# Side-chain swaps in a minibinder against a DUF1697 domain-containing protein

Target, a DUF1697 domain-containing protein: MTRYVALLRAVNIGGGSSMVMTELKEVFVSCGFDGVATYIQSGNVVFGCPETDEVAILAEIDRGIKQRWGRDVPVLLRSLAELDAMIAANPYLDVQTDHTKLLVTMLSSDPGADKQAALAAPPGETGTLTLLGRDVFVHVPDGYGRSKLSNAFVEKKTGVVGTTRNWRSVLKLRDMAAA

Starting binder: MPLTAADYRRRMEEYERLVERARRGDEAARREARRMAEEVLRQPTSDDPAAREARRKFIDLMMVNDPLLQ

Predicted starting complex, target first:
Amino acid sequence: MTRYVALLRAVNIGGGSSMVMTELKEVFVSCGFDGVATYIQSGNVVFGCPETDEVAILAEIDRGIKQRWGRDVPVLLRSLAELDAMIAANPYLDVQTDHTKLLVTMLSSDPGADKQAALAAPPGETGTLTLLGRDVFVHVPDGYGRSKLSNAFVEKKTGVVGTTRNWRSVLKLRDMAAA
Amino acid sequence: MPLTAADYRRRMEEYERLVERARRGDEAARREARRMAEEVLRQPTSDDPAAREARRKFIDLMMVNDPLLQ
Repeated sequence: MTRYVALLRAVNIGGGSSMVMTELKEVFVSCGFDGVATYIQSGNVVFGCPETDEVAILAEIDRGIKQRWGRDVPVLLRSLAELDAMIAANPYLDVQTDHTKLLVTMLSSDPGADKQAALAAPPGETGTLTLLGRDVFVHVPDGYGRSKLSNAFVEKKTGVVGTTRNWRSVLKLRDMAAA
Repeated sequence: MPLTAADYRRRMEEYERLVERARRGDEAARREARRMAEEVLRQPTSDDPAAREARRKFIDLMMVNDPLLQ
């Protein structure tokens, strides 16, 4: 049994229908996943599953979401082991103690070494970012809202779909997955 | 009438100020920040790419602060 976190990209957006977290939980239960729990309104779902093929897991989730809401919602997946590795790797923990200024943009795939080497903050930006594997660690000393290091910026530079969470959420989701 | 990119940027700045006050225990600011986030979510999708990008960034900002505003 492997523990996972599914992170939905940009849920509860637009003026149409909102995604209710209790219904999202029901969709994951209907996929046959164990110990399903949601965290806050941002589309974070913790669950267990014996399957280890990420593509297969995401295909089941995508099918359930499409059936329930008729929408293609990008979903990113991390195992508990991947979350532990991410937390151990964050290069900005040594220079920032205010975790509201630390974020991670999680990508659907590894963009590769050329993208890692080329990824840089634009001129005038006080924040910094680092791509390691398929995780982009972001440090925004002046706050996320003033920073150019948005989810959209990272997606444009890497060419890969992603979703962003603050460090507190990453730590909470890891703890929920380990429970 | 859809919000412009400038409208979203101005609202993001106000939202951040409310969140800073809420972090310090200001309950009225916390409620106002939550109300503003809900208002942005109800806005119709714009035909203007700049407004869509600004809205997406505001939503990212709301997701960053969601645990604070429960």

All structures were predicted, and every effect described reflects a computed assessment of the interface, not a measurement.

## 1. E53V+D60A+L61F

The starting binder was the first reference, the running best on which each candidate was built. In its third helix, E53 grazed target A152, D60 lay against Y144, and L61 contacted Y144 and G145. Together, the swaps were predicted to impair binding. The candidate could not be placed reliably on the target, so no structural cause could be assigned.

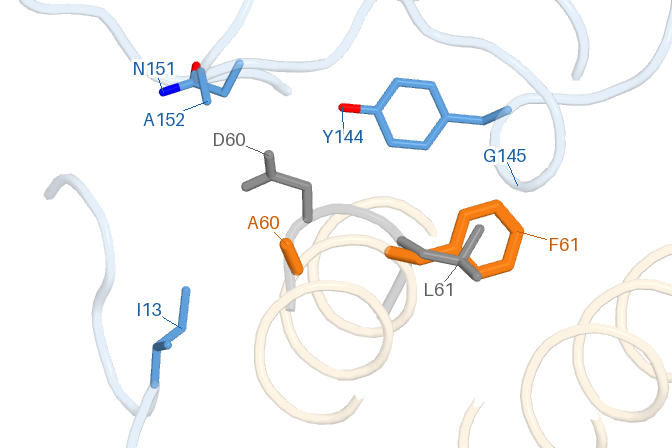
L61F and D60A near target Y144, G145 and N151, with old side chains gray, new ones orange and target residues blue. These views use one predicted model apiece and draw its polar contacts as dashes; the text goes by what most predictions agree on, which may be fewer bonds.

## 2. M63F

Binder M63, in helix 3, rested against target S42. Predicted binding was essentially unchanged, and the reference stood. The phenylalanine met target A10 and V11, while binder K57 lost its hydrogen bond to G145. Trading one nonpolar side chain for another apparently offered little here.

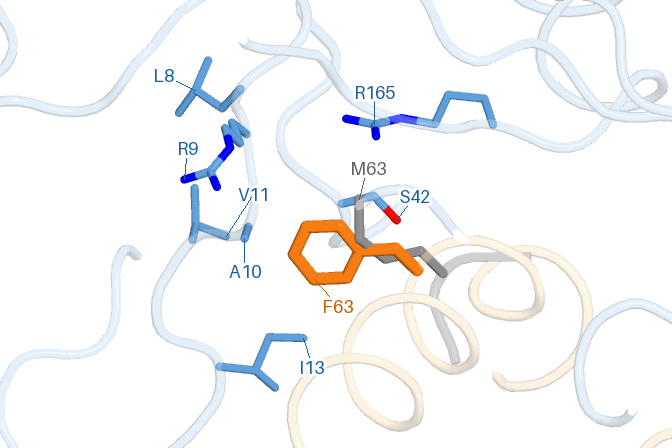
M63F with target A10, V11 and S42.

## 3. R23A

R23, in the binder's first helix, leaned on target T100. Its truncation was computed to be neutral and was not retained. Alanine made no lasting contact, but binder E20 formed a salt bridge with target K101. The T100 contact seemed dispensable or readily compensated.

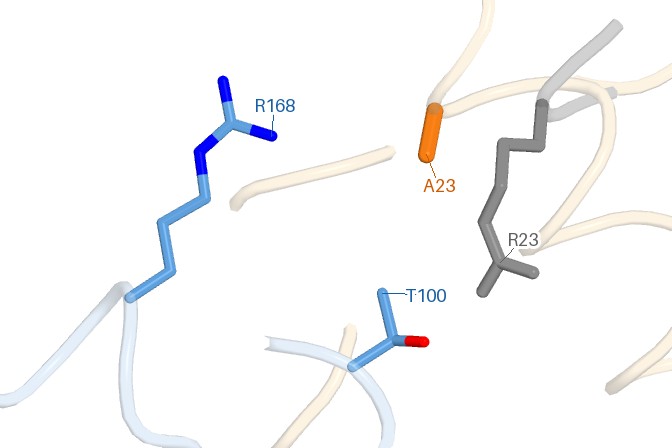
R23A with target T100 and R168.

## 4. M63E

This swap put an acid in place of the binder methionine beside target S42. The candidate outperformed the reference in silico and replaced it. E63 formed a salt bridge with target R165 and a hydrogen bond to the A10 backbone, while binder D60 gained a bond to the N151 backbone. The carboxylate probably satisfied polar partners that neither methionine nor phenylalanine could.

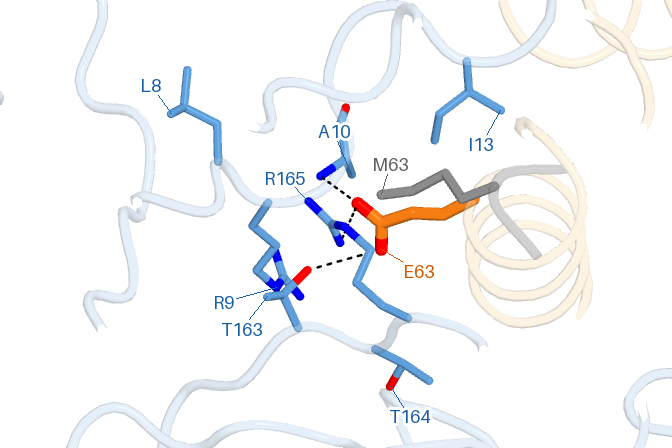
M63E with target A10, T163 and R165.

## 5. K57Q

Binder K57, in helix 3, donated hydrogen bonds to the backbone of target G145 and S147. The modelled interaction held level, leaving the reference in place. Glutamine found no regular partner, although binder I59 now reached target A10. The lysine's bonds may have contributed little, as is common for exposed, flexible side chains.

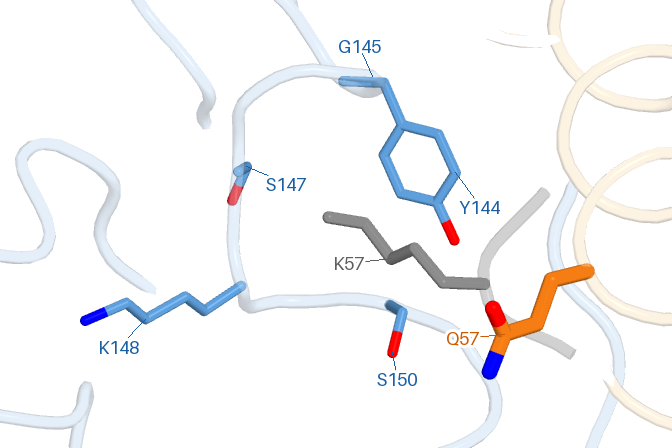
K57Q with target G145, S147 and S150.

## 6. P67D

P67, at the end of the binder's third helix, sat against target I40. The swap was computed to be favorable and was carried forward. D67 hydrogen-bonded to target N166 and paired with R168. Matching another target arginine with an acid likely outweighed the accompanying loss of binder K57's hydrogen bonds.

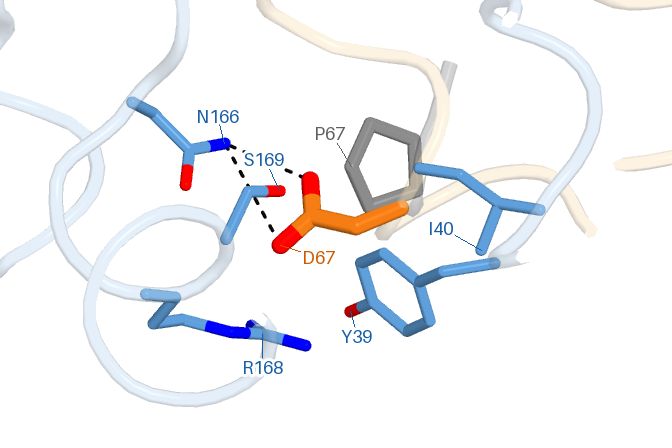
P67D with target I40, N166 and R168.

## 7. R9Q+M62V+D66K

Binder R9 (helix 1) and M62 (helix 3) had no persistent target partners, whereas D66 contacted target I40 and hydrogen-bonded to Q41 and S42. A predicted gain made this candidate the reference. Q9 remained unengaged, V62 met target I13, and K66 bonded to the N12 backbone. Binder E38 and L41 also gained contacts with target G15 and G14, respectively. A closer hold on the N12–G15 loop was a plausible cause, though no single swap could be credited.

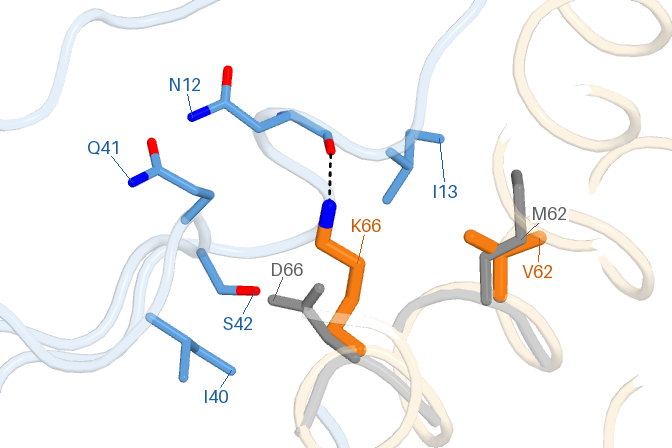
D66K and M62V with target N12, I13, Q41 and S42.

## 8. R42A+R56P+E63L

Binder R42, in helix 2, touched target G15. R56 paired with target E155 but lay near the like-charged target R9, and E63 bonded to A10, T163 and R165. The modelled interaction became much weaker, and the candidate was discarded. A42 only brushed G15, P56 lost contact, and L63 lay against S42. Removing the E63 network and putting proline into helix 3 were both plausible causes.

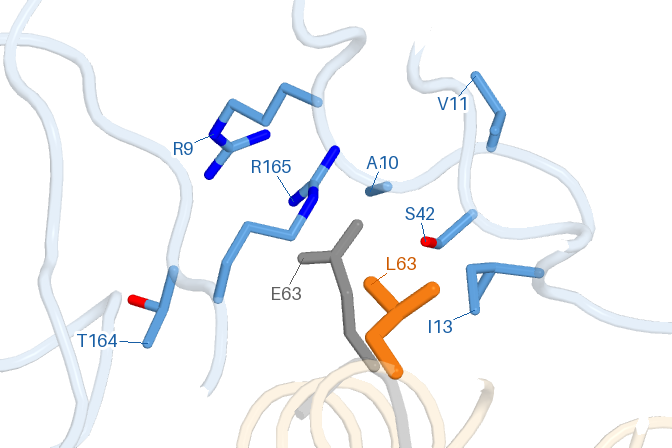
E63L with target A10, S42 and R165.

## 9. A37M

A37, in the binder's second helix, made marginal contact with target I13. Methionine was predicted to impair binding and was dropped. It gained no stable partner, and binder E38 and L41 lost contacts along target I13–G15. The larger side chain may have disturbed how the helix sat against this loop.

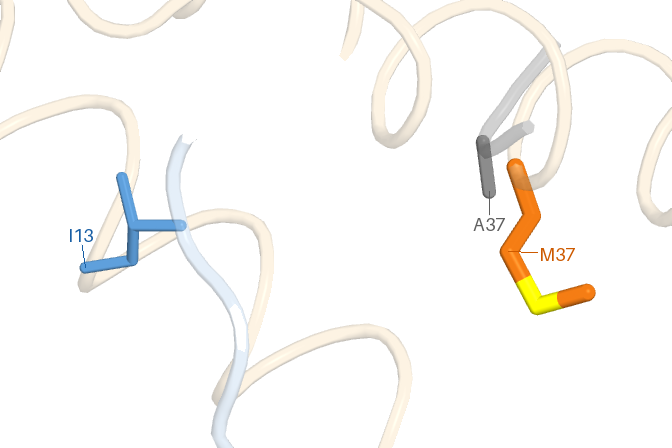
A37M with target I13.

## 10. E63P

Binder E63 held a salt bridge to target R165 and hydrogen bonds to A10 and T163. Proline produced a large predicted loss, so glutamate stayed. The binder adopted a different pose, with P63 against target I40. Proline lacks both the carboxylate and the backbone NH needed for helical hydrogen bonding, and either deficit could have mattered.

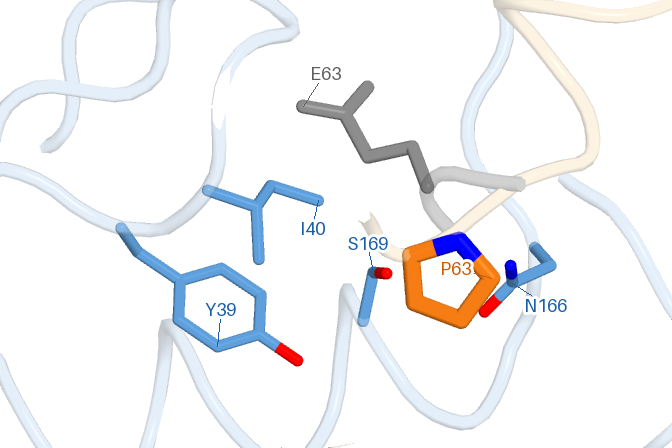
E63P with target Y39, I40 and N166, the old binder being overlaid on the new pose.

## 11. K57R+L68Y

In the reference, binder K57 only skimmed target S147 and S150, and L68 scarcely reached R168. The pair was predicted to improve binding and entered the reference. R57 hydrogen-bonded to the G145 and S147 backbone, while Y68 lay against T100, N166 and R168. Arginine's multiple donors and tyrosine's broad ring probably suited these loosely held sites, but their contributions were not separated.

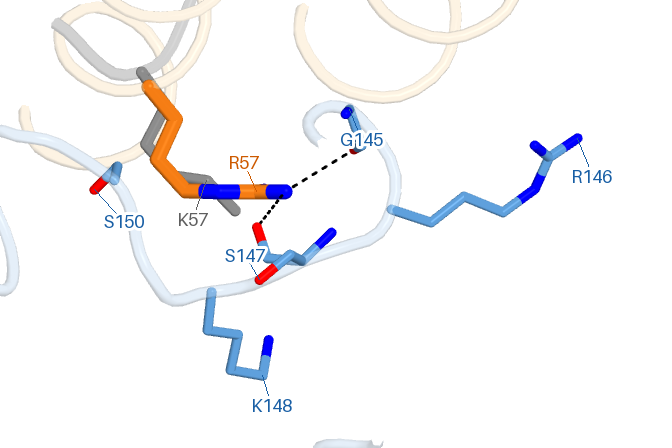
K57R with target G145, S147 and S150.

## 12. R11A+R23D+E38R

Binder R11, in helix 1, had no consistent target contact, R23 touched target T100, and E38 contacted G14 and bonded to the G15 backbone. The candidate underperformed badly in silico and was set aside. D23 paired with target R168, A11 and R38 were unengaged, and binder L41 left target I13 and G14. Release of that loop may have contributed, although the responsible swap was unresolved.

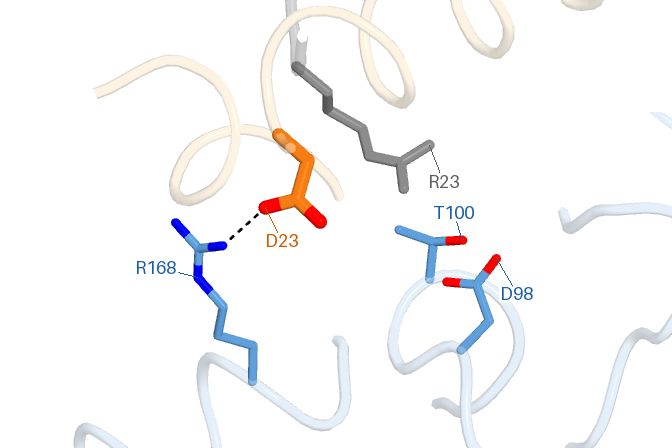
R23D with target D98, T100 and R168.

## 13. R34E+E38R+R56Q

Binder R34, in helix 2, lacked a regular partner, E38 held target G14 and G15, and R56 contacted A152 and E155 near target R9. There was no appreciable predicted change, and the reference was kept. E34 stayed unengaged, R38 grazed the glycines, and Q56 retained A152. Relief of repulsion from target R9, and a new salt bridge from binder E53 to K156, may have offset the lost bonds. E38R was thus tolerable in this combination.

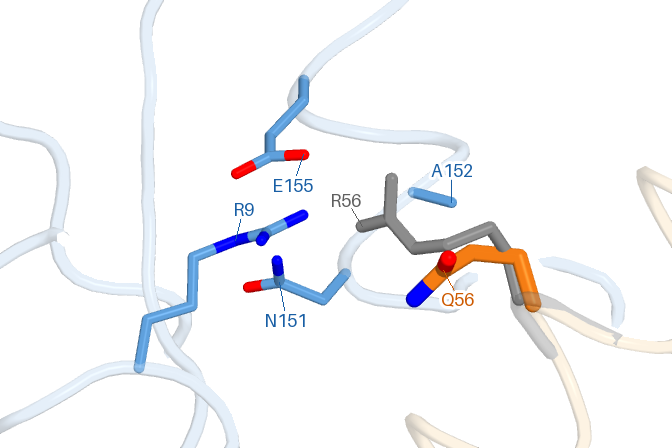
R56Q with target R9, A152 and E155.

## 14. R23D

Here the binder arginine against target T100 was replaced on its own. The swap was computed to be strongly unfavorable and was rejected. D23 again paired with target R168, while binder E38 lost its bond to G15 and R56 left A152. These contacts did not readily explain so large an effect. Because alanine had been tolerated earlier, the added negative charge was the likelier problem, perhaps through repulsion from target D98 or competition with binder D67 for R168.

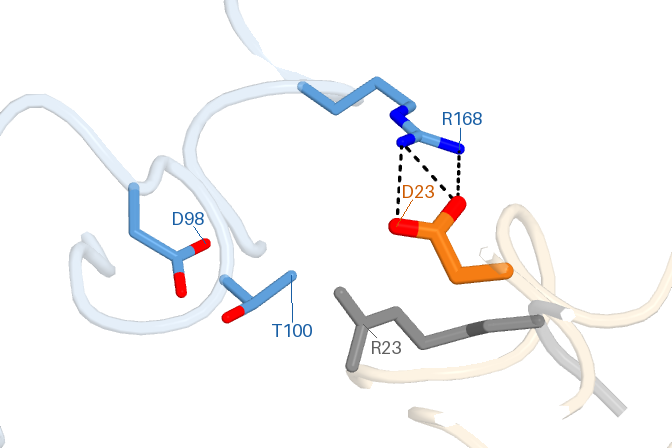
R23D with target D98, T100 and R168.

## 15. E13D+R23D

Binder E13, in helix 1, had no sustained target contact, and R23 rested on target T100. The predicted loss was large, and neither swap was kept. D13 formed a salt bridge with target R146 and D23 with R168, while binder E38 released G14 and G15. R23D alone had been similarly damaging, suggesting that the extra ion pair could not compensate for it.

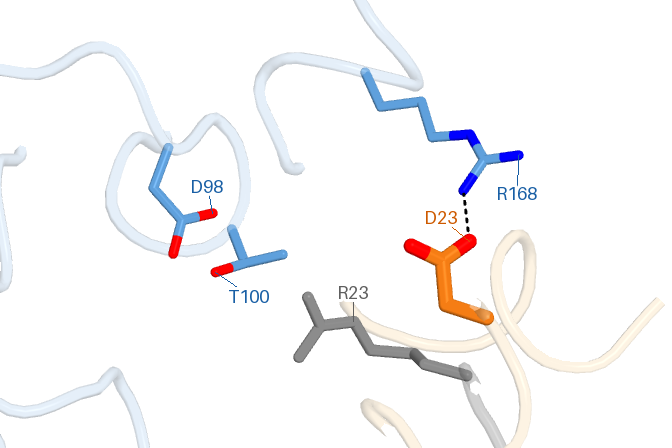
R23D, made alongside E13D, with target D98, T100 and R168.

## 16. L41Y

L41, in the binder's second helix, nestled against target I13 and G14. With tyrosine the modelled interaction grew weaker, so leucine remained. Y41 made only glancing contact with target A10, G14 and G15, binder E38 lost the glycines, and V62 lost I13. The ring was probably too bulky for this loop.

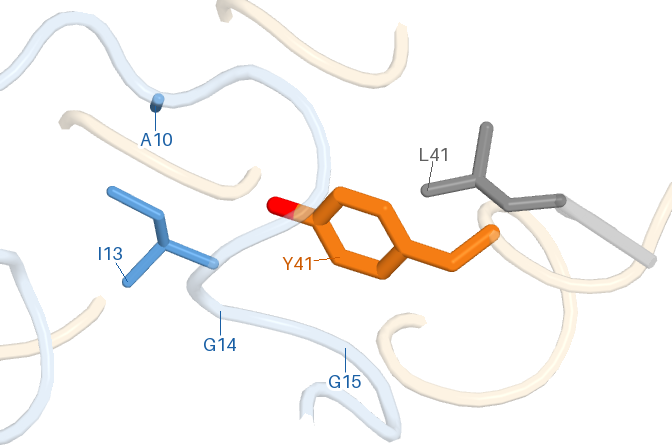
L41Y with target A10, I13, G14 and G15.

## Final design and target preferences

Candidate 11 was the best overall, carrying R9Q+K57R+M62V+M63E+D66K+P67D+L68Y. It was predicted to bind far better than the starting design, with a confidently modelled interface.

Final binder: MPLTAADYQRRMEEYERLVERARRGDEAARREARRMAEEVLRQPTSDDPAAREARRRFIDLVEVNKDYLQ

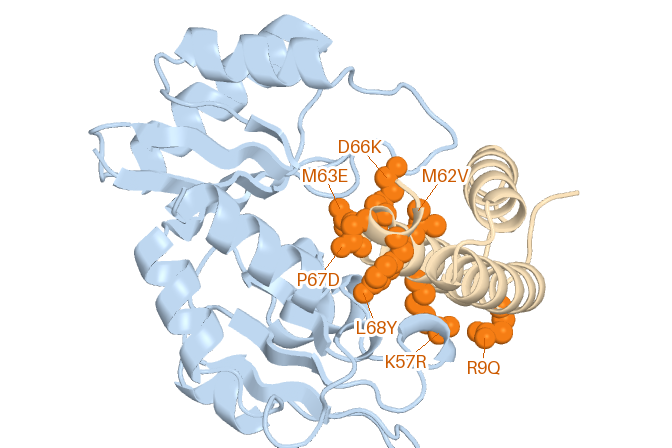
The final complex, with the target pale blue, the binder pale orange and side chains differing from the start as orange spheres.

The predictions favored an interface carried mainly by binder helix 3, with the clearest support for acids at positions 63 and 67. E63 engaged target R165, T163 and the A10 backbone, and D67 engaged R168, N166 and S169. Arginine at 57, bonding to the G145 and S147 backbone, and tyrosine at 68, covering T100, N166 and R168, were favored as a pair. Binder D60, L61 and V64 surrounded target Y144, though none was varied alone.

At the target's N12–G15 loop, the models favored a compact alanine at binder position 37 and aliphatic side chains against I13, namely L41, I59 and V62, with K66 bonding to the N12 backbone. The V62 and K66 swaps were assessed only together with R9Q.

The predictions argued against bulk at binder positions 37 and 41, against proline or loss of the acid at 63, and against aspartate at 23. A new salt bridge was not sufficient for a predicted gain: the favorable ones came from helix 3 and were accompanied by hydrogen bonds to neighboring target groups.